# A nanobody against a Leptolinea GntR-type protein

The target is an HTH gntR-type domain-containing protein from Leptolinea, possibly just one domain of it.

Target sequence: MVDFRSEEPIYVQIARQIEELVAEGYLVVGDQLPTVREMAAELSINFNTVARAYRLLDESRIISTQRGRGTYIWEKPSEEAGEALKEATLENLLQKMIKEIESRGYSYQEIMKVLQRLQNEKGLEKEDKQETK

Starting nanobody, numbered sequentially along the chain: DVQLVESGGGVVQPGGSLRLSCVASGYTVSSASSGWYRQAPGKEREKVAHISLSGSTEYADSAKGRFTISRDESKNTVYLQMNSLRPEDTAAYYCRAFVLLRMVEYWGQGTLVTVSS

Every structure and binding effect here is a computer prediction, not a measurement.

## CDR1 and CDR2 along the target loop

Trial 1 makes two replacements in the binder, S33W and S54G. Against the incumbent, so far the starting design, the predicted advantage goes to the incumbent. In CDR1, W33 keeps serine's packing and backbone hydrogen bond with target Y26, adding no new partner. In CDR2, G54 still bonds to target D31 through its backbone but has no hydroxyl to offer the carboxylate. That loss may be the cost, though the replacements are not separated.

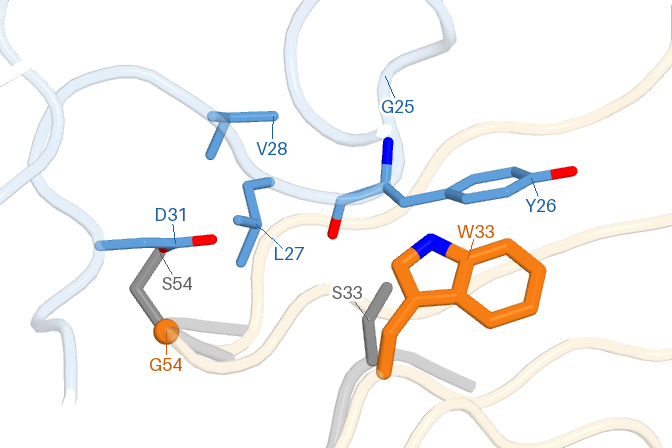
S33W and S54G near target Y26 and D31, with old side chains gray, new ones orange and target residues blue. In every panel, a dashed line is a polar contact in that particular model; the text goes by what most predictions agree on, which may be fewer bonds.

Trial 2 pairs S54Y with S56G in CDR2. The predicted affinity trails the incumbent's by a wide margin, and the variant finds no reliable binding position. S56 only grazes target V28, so the likelier problem is a large ring where S54 bonded to target D31.

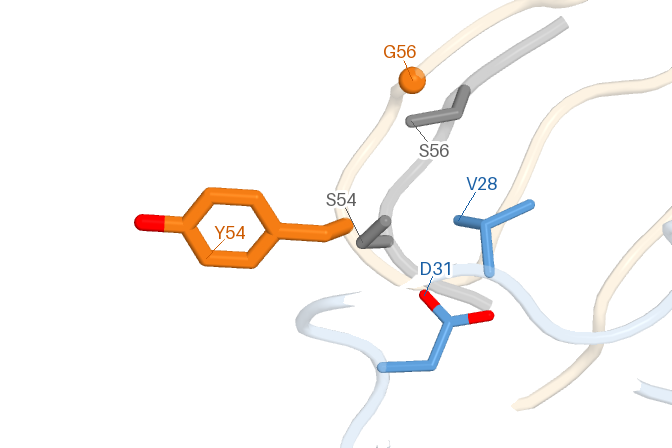
S54Y and S56G beside target V28 and D31.

Trial 3 tries S52Y alone. This binder should bind far less avidly than the incumbent. S52 rests against target V28 and hydrogen-bonds to target D31. With tyrosine no convincing complex forms, perhaps because the space is too tight.

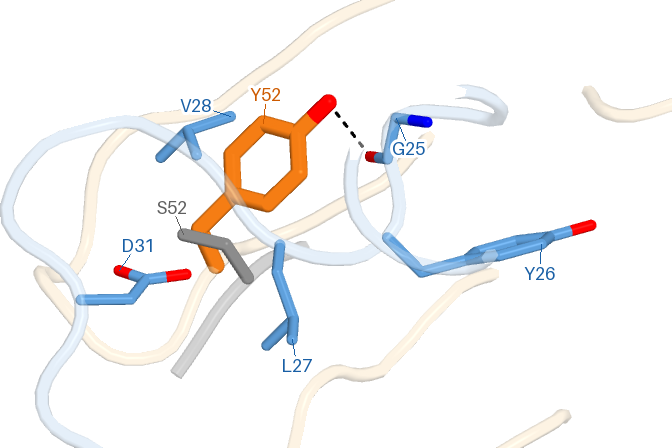
S52Y beside the target stretch from G25 to V28, and D31.

Trial 4 combines S52G and S56T. With these, the complex is expected to be much less stable. T56 now packs against target V28, but G52 loses steady contact with the target. The added methyl group apparently cannot make up for the missing serine.

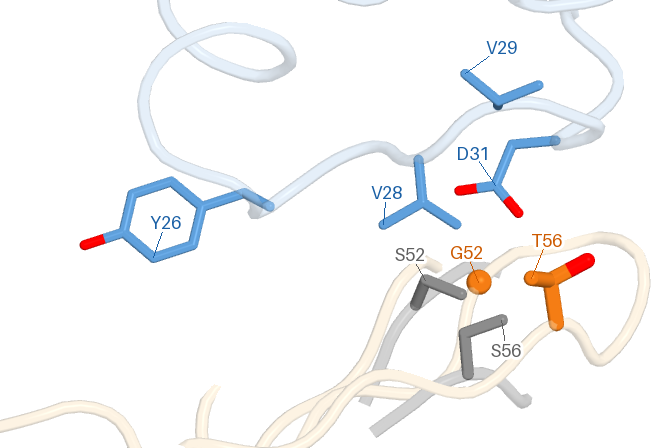
S52G and S56T near target Y26, V28 and D31.

## CDR2 and CDR3 across the loop and helices

Trial 5 brings L53V in CDR2 and F98P, L101W and R102Y in CDR3. The prediction is severely impaired binding, with no dependable placement. Tyrosine cannot reproduce R102's salt bridge to target E42, proline constrains the backbone where F98 met target L21, and tryptophan adds bulk near target P34 and M39. Any of these, or shortening L53, could contribute.

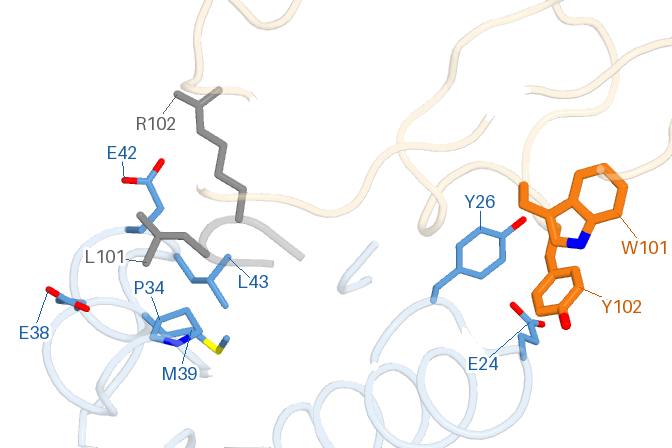
L101W and R102Y, laid onto the earlier design's pose, near target P34, E38, M39 and E42.

Trial 6 sets S52D against the incumbent, and the predicted advantage lies heavily with the incumbent. The model cannot settle on a complex. Aspartate would put a negative charge beside target D31, where serine offered a hydrogen bond. With the tyrosine and glycine results, this suggests a site suited to a small, neutral side chain.

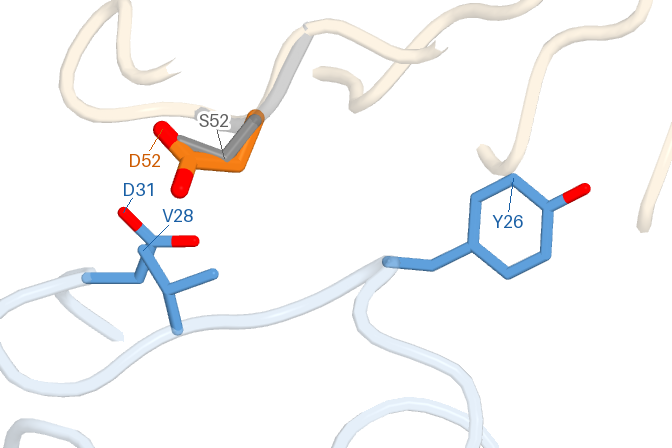
S52D, laid onto the earlier design's pose, near target Y26, V28 and D31.

Trial 7 introduces L101A and V104T in CDR3. The predicted affinity exceeds the incumbent's, and both are carried forward. A101 keeps leucine's contacts with target P34 and E42 while giving up E38 and M39. T104, like valine, only brushes target M1. The contacts do not explain the gain, but a large side chain seems unnecessary at 101.

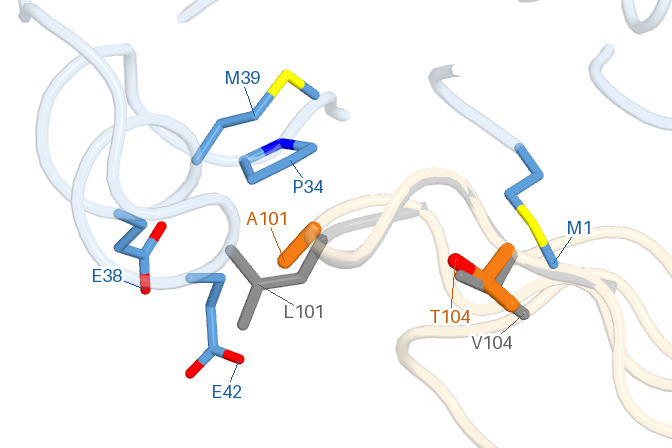
L101A and V104T near target M1, P34, M39 and E42.

Trial 8 applies S56W, F98M, A101N and M103W. The variant should bind much less avidly than the new incumbent, and its position on the target is uncertain. Binder M103 had nestled among target V2, I14, Q17, I18, M39 and L43. A rigid indole may not fit where flexible methionine does, although the other replacements could share the blame.

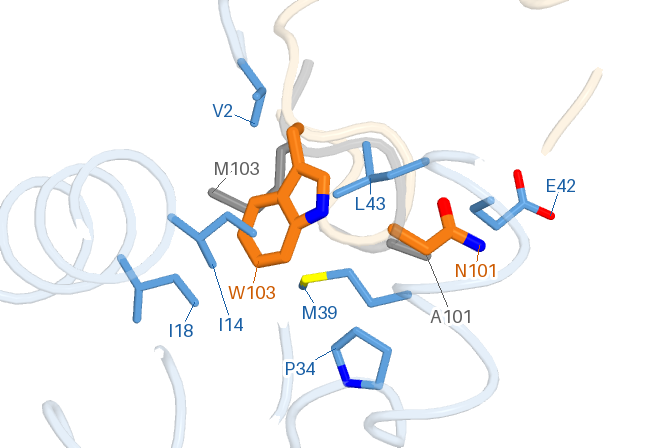
M103W and A101N, laid onto the earlier design's pose, near target I14, I18, P34 and M39.

Trial 9 isolates L53F. The complex is predicted to become far less stable. F53 packs against target L27, D31 and Q32, but the backbone hydrogen bond from binder L53 to target D31 disappears. The ring may pull CDR2 out of position despite touching more of the target.

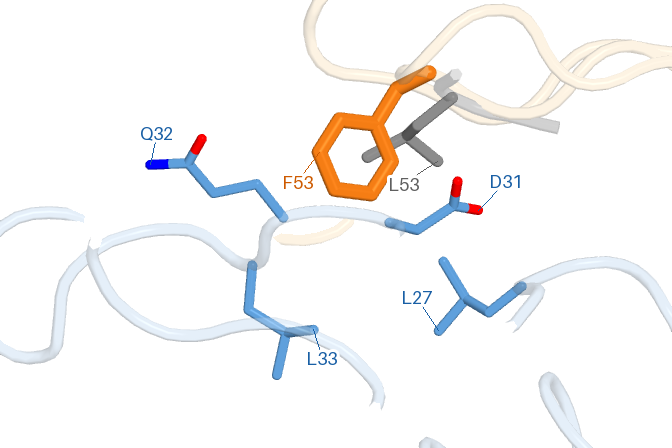
L53F beside target L27, D31 and Q32.

Trial 10 combines T57P, F98V, L100I and M103L. The model indicates improved binding, making this variant the incumbent. V98 keeps target L21 and adds Y26. I100 holds target L27 and P34 but releases L33. L103 retains the backbone bond to target M1 and a smaller patch at I14, Q17 and M39. P57, like threonine, makes no lasting contact.

Elsewhere, binder L53 gains a backbone bond to target Y26 and packs on L27, while binder S52 loses its bond to target D31, so that bond cannot be serine's whole value. The loops may be seating better, but no single replacement can take credit.

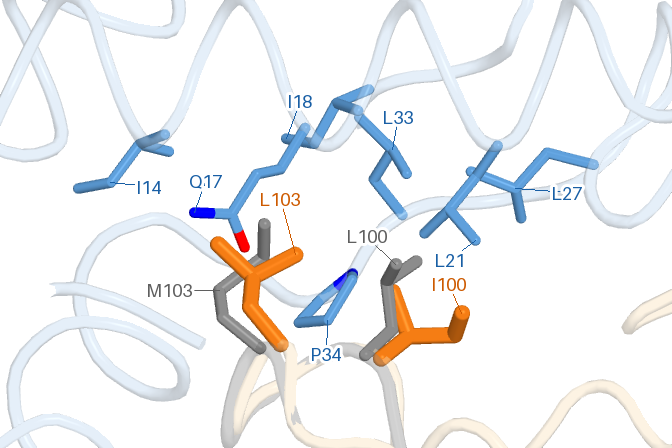
M103L and L100I among target I14, Q17, L27 and P34.

## Around target Y26

Trial 11 compares R96N, in CDR3, with the incumbent: a predicted tie. In this complex R96 only skims target E24 and Y26, and asparagine still skims Y26, so little seems to be at stake. The incumbent keeps its arginine.

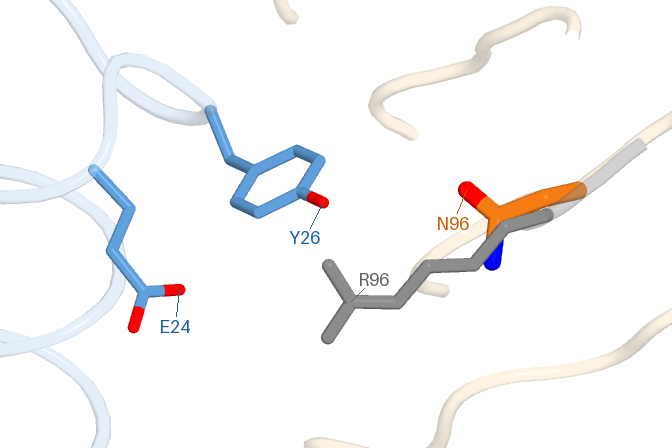
R96N near target E24 and Y26.

Trial 12 makes the single replacement S33G. Its computed affinity surpasses the incumbent's, and the glycine is kept. Serine's packing and hydrogen bond with target Y26 fade to a light touch, while binder S52 now packs against that tyrosine. Removing a side chain may let Y26 settle toward CDR2.

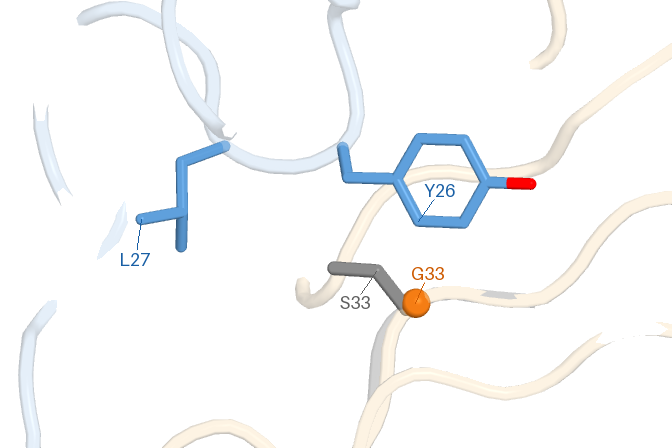
S33G beside target Y26 and L27.

Trial 13 tests G33E, S34I, S54T and S56L. This binder is expected to bind far less avidly than the incumbent. E33 packs on target Y26, T54 keeps the bond to target D31, and I34 and L56 add little. However, binder S52 and L53 lose their grip on Y26, and a salt bridge that the incumbent now has between its R96 and target E24 breaks. Refilling position 33 may have displaced the target loop.

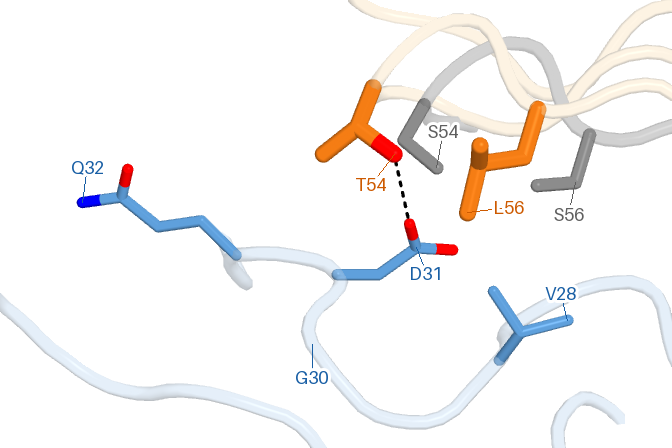
S54T and S56L near target V28 and D31.

Trial 14 joins G33A, S52G, L53F and T104I. The modelled complex is much less stable. A33 contacts target Y26, while G52 surrenders serine's packing on Y26 and V28. F53 shifts from target L27 to D31, and I104 drifts from target M1. F53 keeps its backbone bond to Y26 here, so poor side-chain fit may explain both phenylalanine trials better than a lost bond.

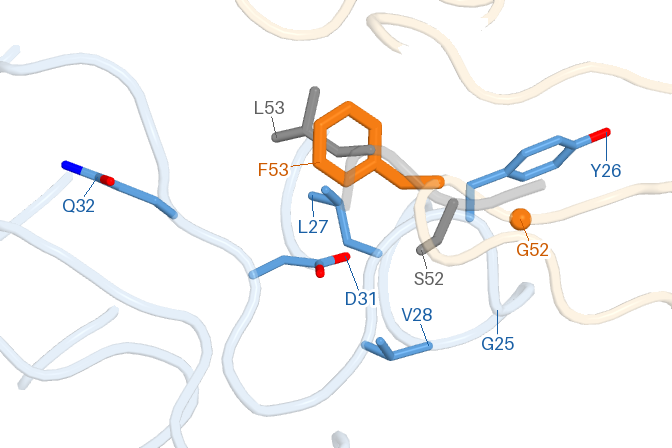
L53F and S52G near target Y26, L27, V28 and D31.

## The nonpolar contacts of CDR2 and CDR3

Trial 15 pairs S54V with V98G. The forecast is sharply impaired binding, without a trustworthy complex. Valine cannot replace the hydroxyl that S54 offers target D31, and glycine removes the side chain spanning target L21 and Y26. Either loss could matter.

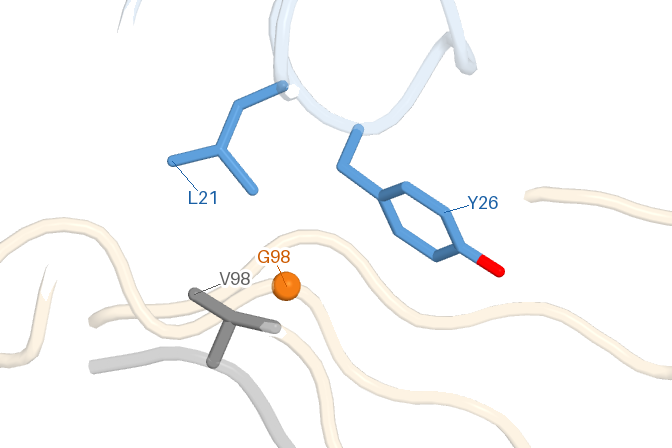
V98G beside target L21 and Y26.

Trial 16 weighs G33A, L53G, A101G and L103I against the incumbent, which holds a large predicted advantage. No clear binding arrangement emerges. The glycines strip away side chains that met target L27, P34 and E42, and may loosen both loops. Isoleucine also moves the branch point of the side chain facing target I14 and M39.

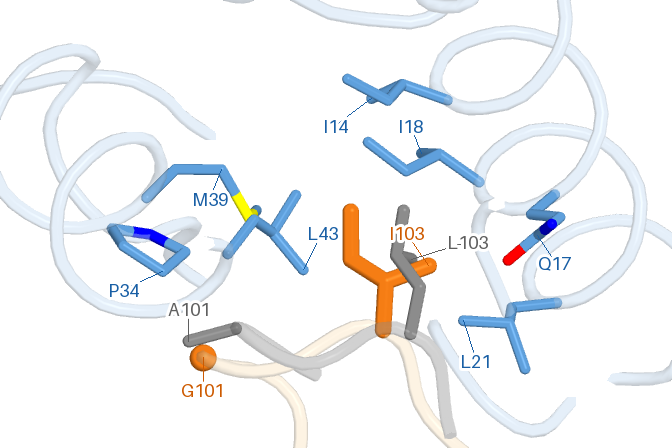
L103I and A101G near target I14, Q17, P34 and M39.

Trial 17 makes L53T and L103Y. The predicted affinity falls far below the incumbent's, and the binder's placement is unresolved. Threonine is shorter and more polar than the leucine against target L27. Tyrosine, like tryptophan earlier, may be too bulky at 103, though neither is tested alone.

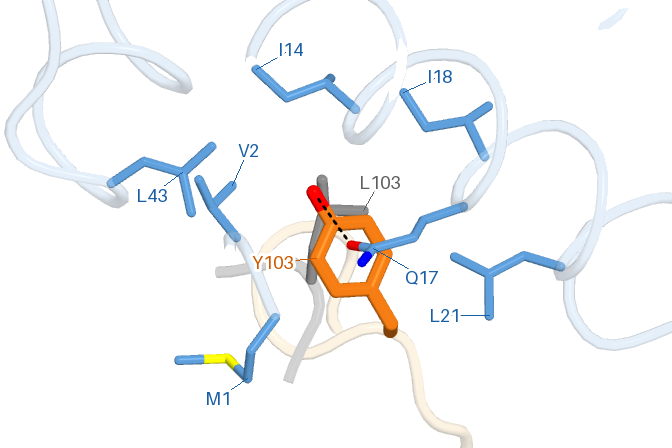
L103Y among target M1, I14, Q17 and I18.

## The whole interface

The best design comes from trial 12 and carries S33G, T57P, F98V, L100I, L101A, M103L and V104T. It is predicted to bind far better than the start, with a confidently modelled interface.

Final sequence: DVQLVESGGGVVQPGGSLRLSCVASGYTVSSAGSGWYRQAPGKEREKVAHISLSGSPEYADSAKGRFTISRDESKNTVYLQMNSLRPEDTAAYYCRAVVIARLTEYWGQGTLVTVSS

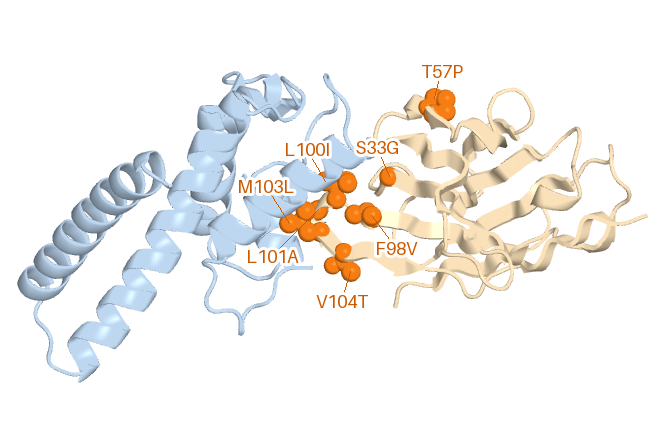
The final complex, with the target pale blue, the binder pale orange and side chains that differ from the start as orange spheres.

On the target's E24 to D31 stretch, the predictions favor a close fit around Y26. Binder Y37 hydrogen-bonds to that tyrosine, while K47 and H50 bond to the backbone of target E24 and G25, although these three were never varied. The preferred binder has glycine at 33, serine at 52, leucine at 53 and a small hydroxyl at 54 for target D31. R96 pairs with target E24, but asparagine tied with it in an earlier design.

In CDR3, the predictions favor modest aliphatic side chains: V98 against target L21 and Y26, I100 against L27 and P34, A101 against P34 and E42, and L103 against I14, Q17 and M39, with its backbone bonded to M1. Binder R102 supplies a positive charge for target E42.

The clearest things to avoid are tyrosine or aspartate at 52 and phenylalanine at 53. Combined trials also caution against aromatics at 103 and glycine at 52, 53 or 98. In these predictions, fit appears to matter more than added contact.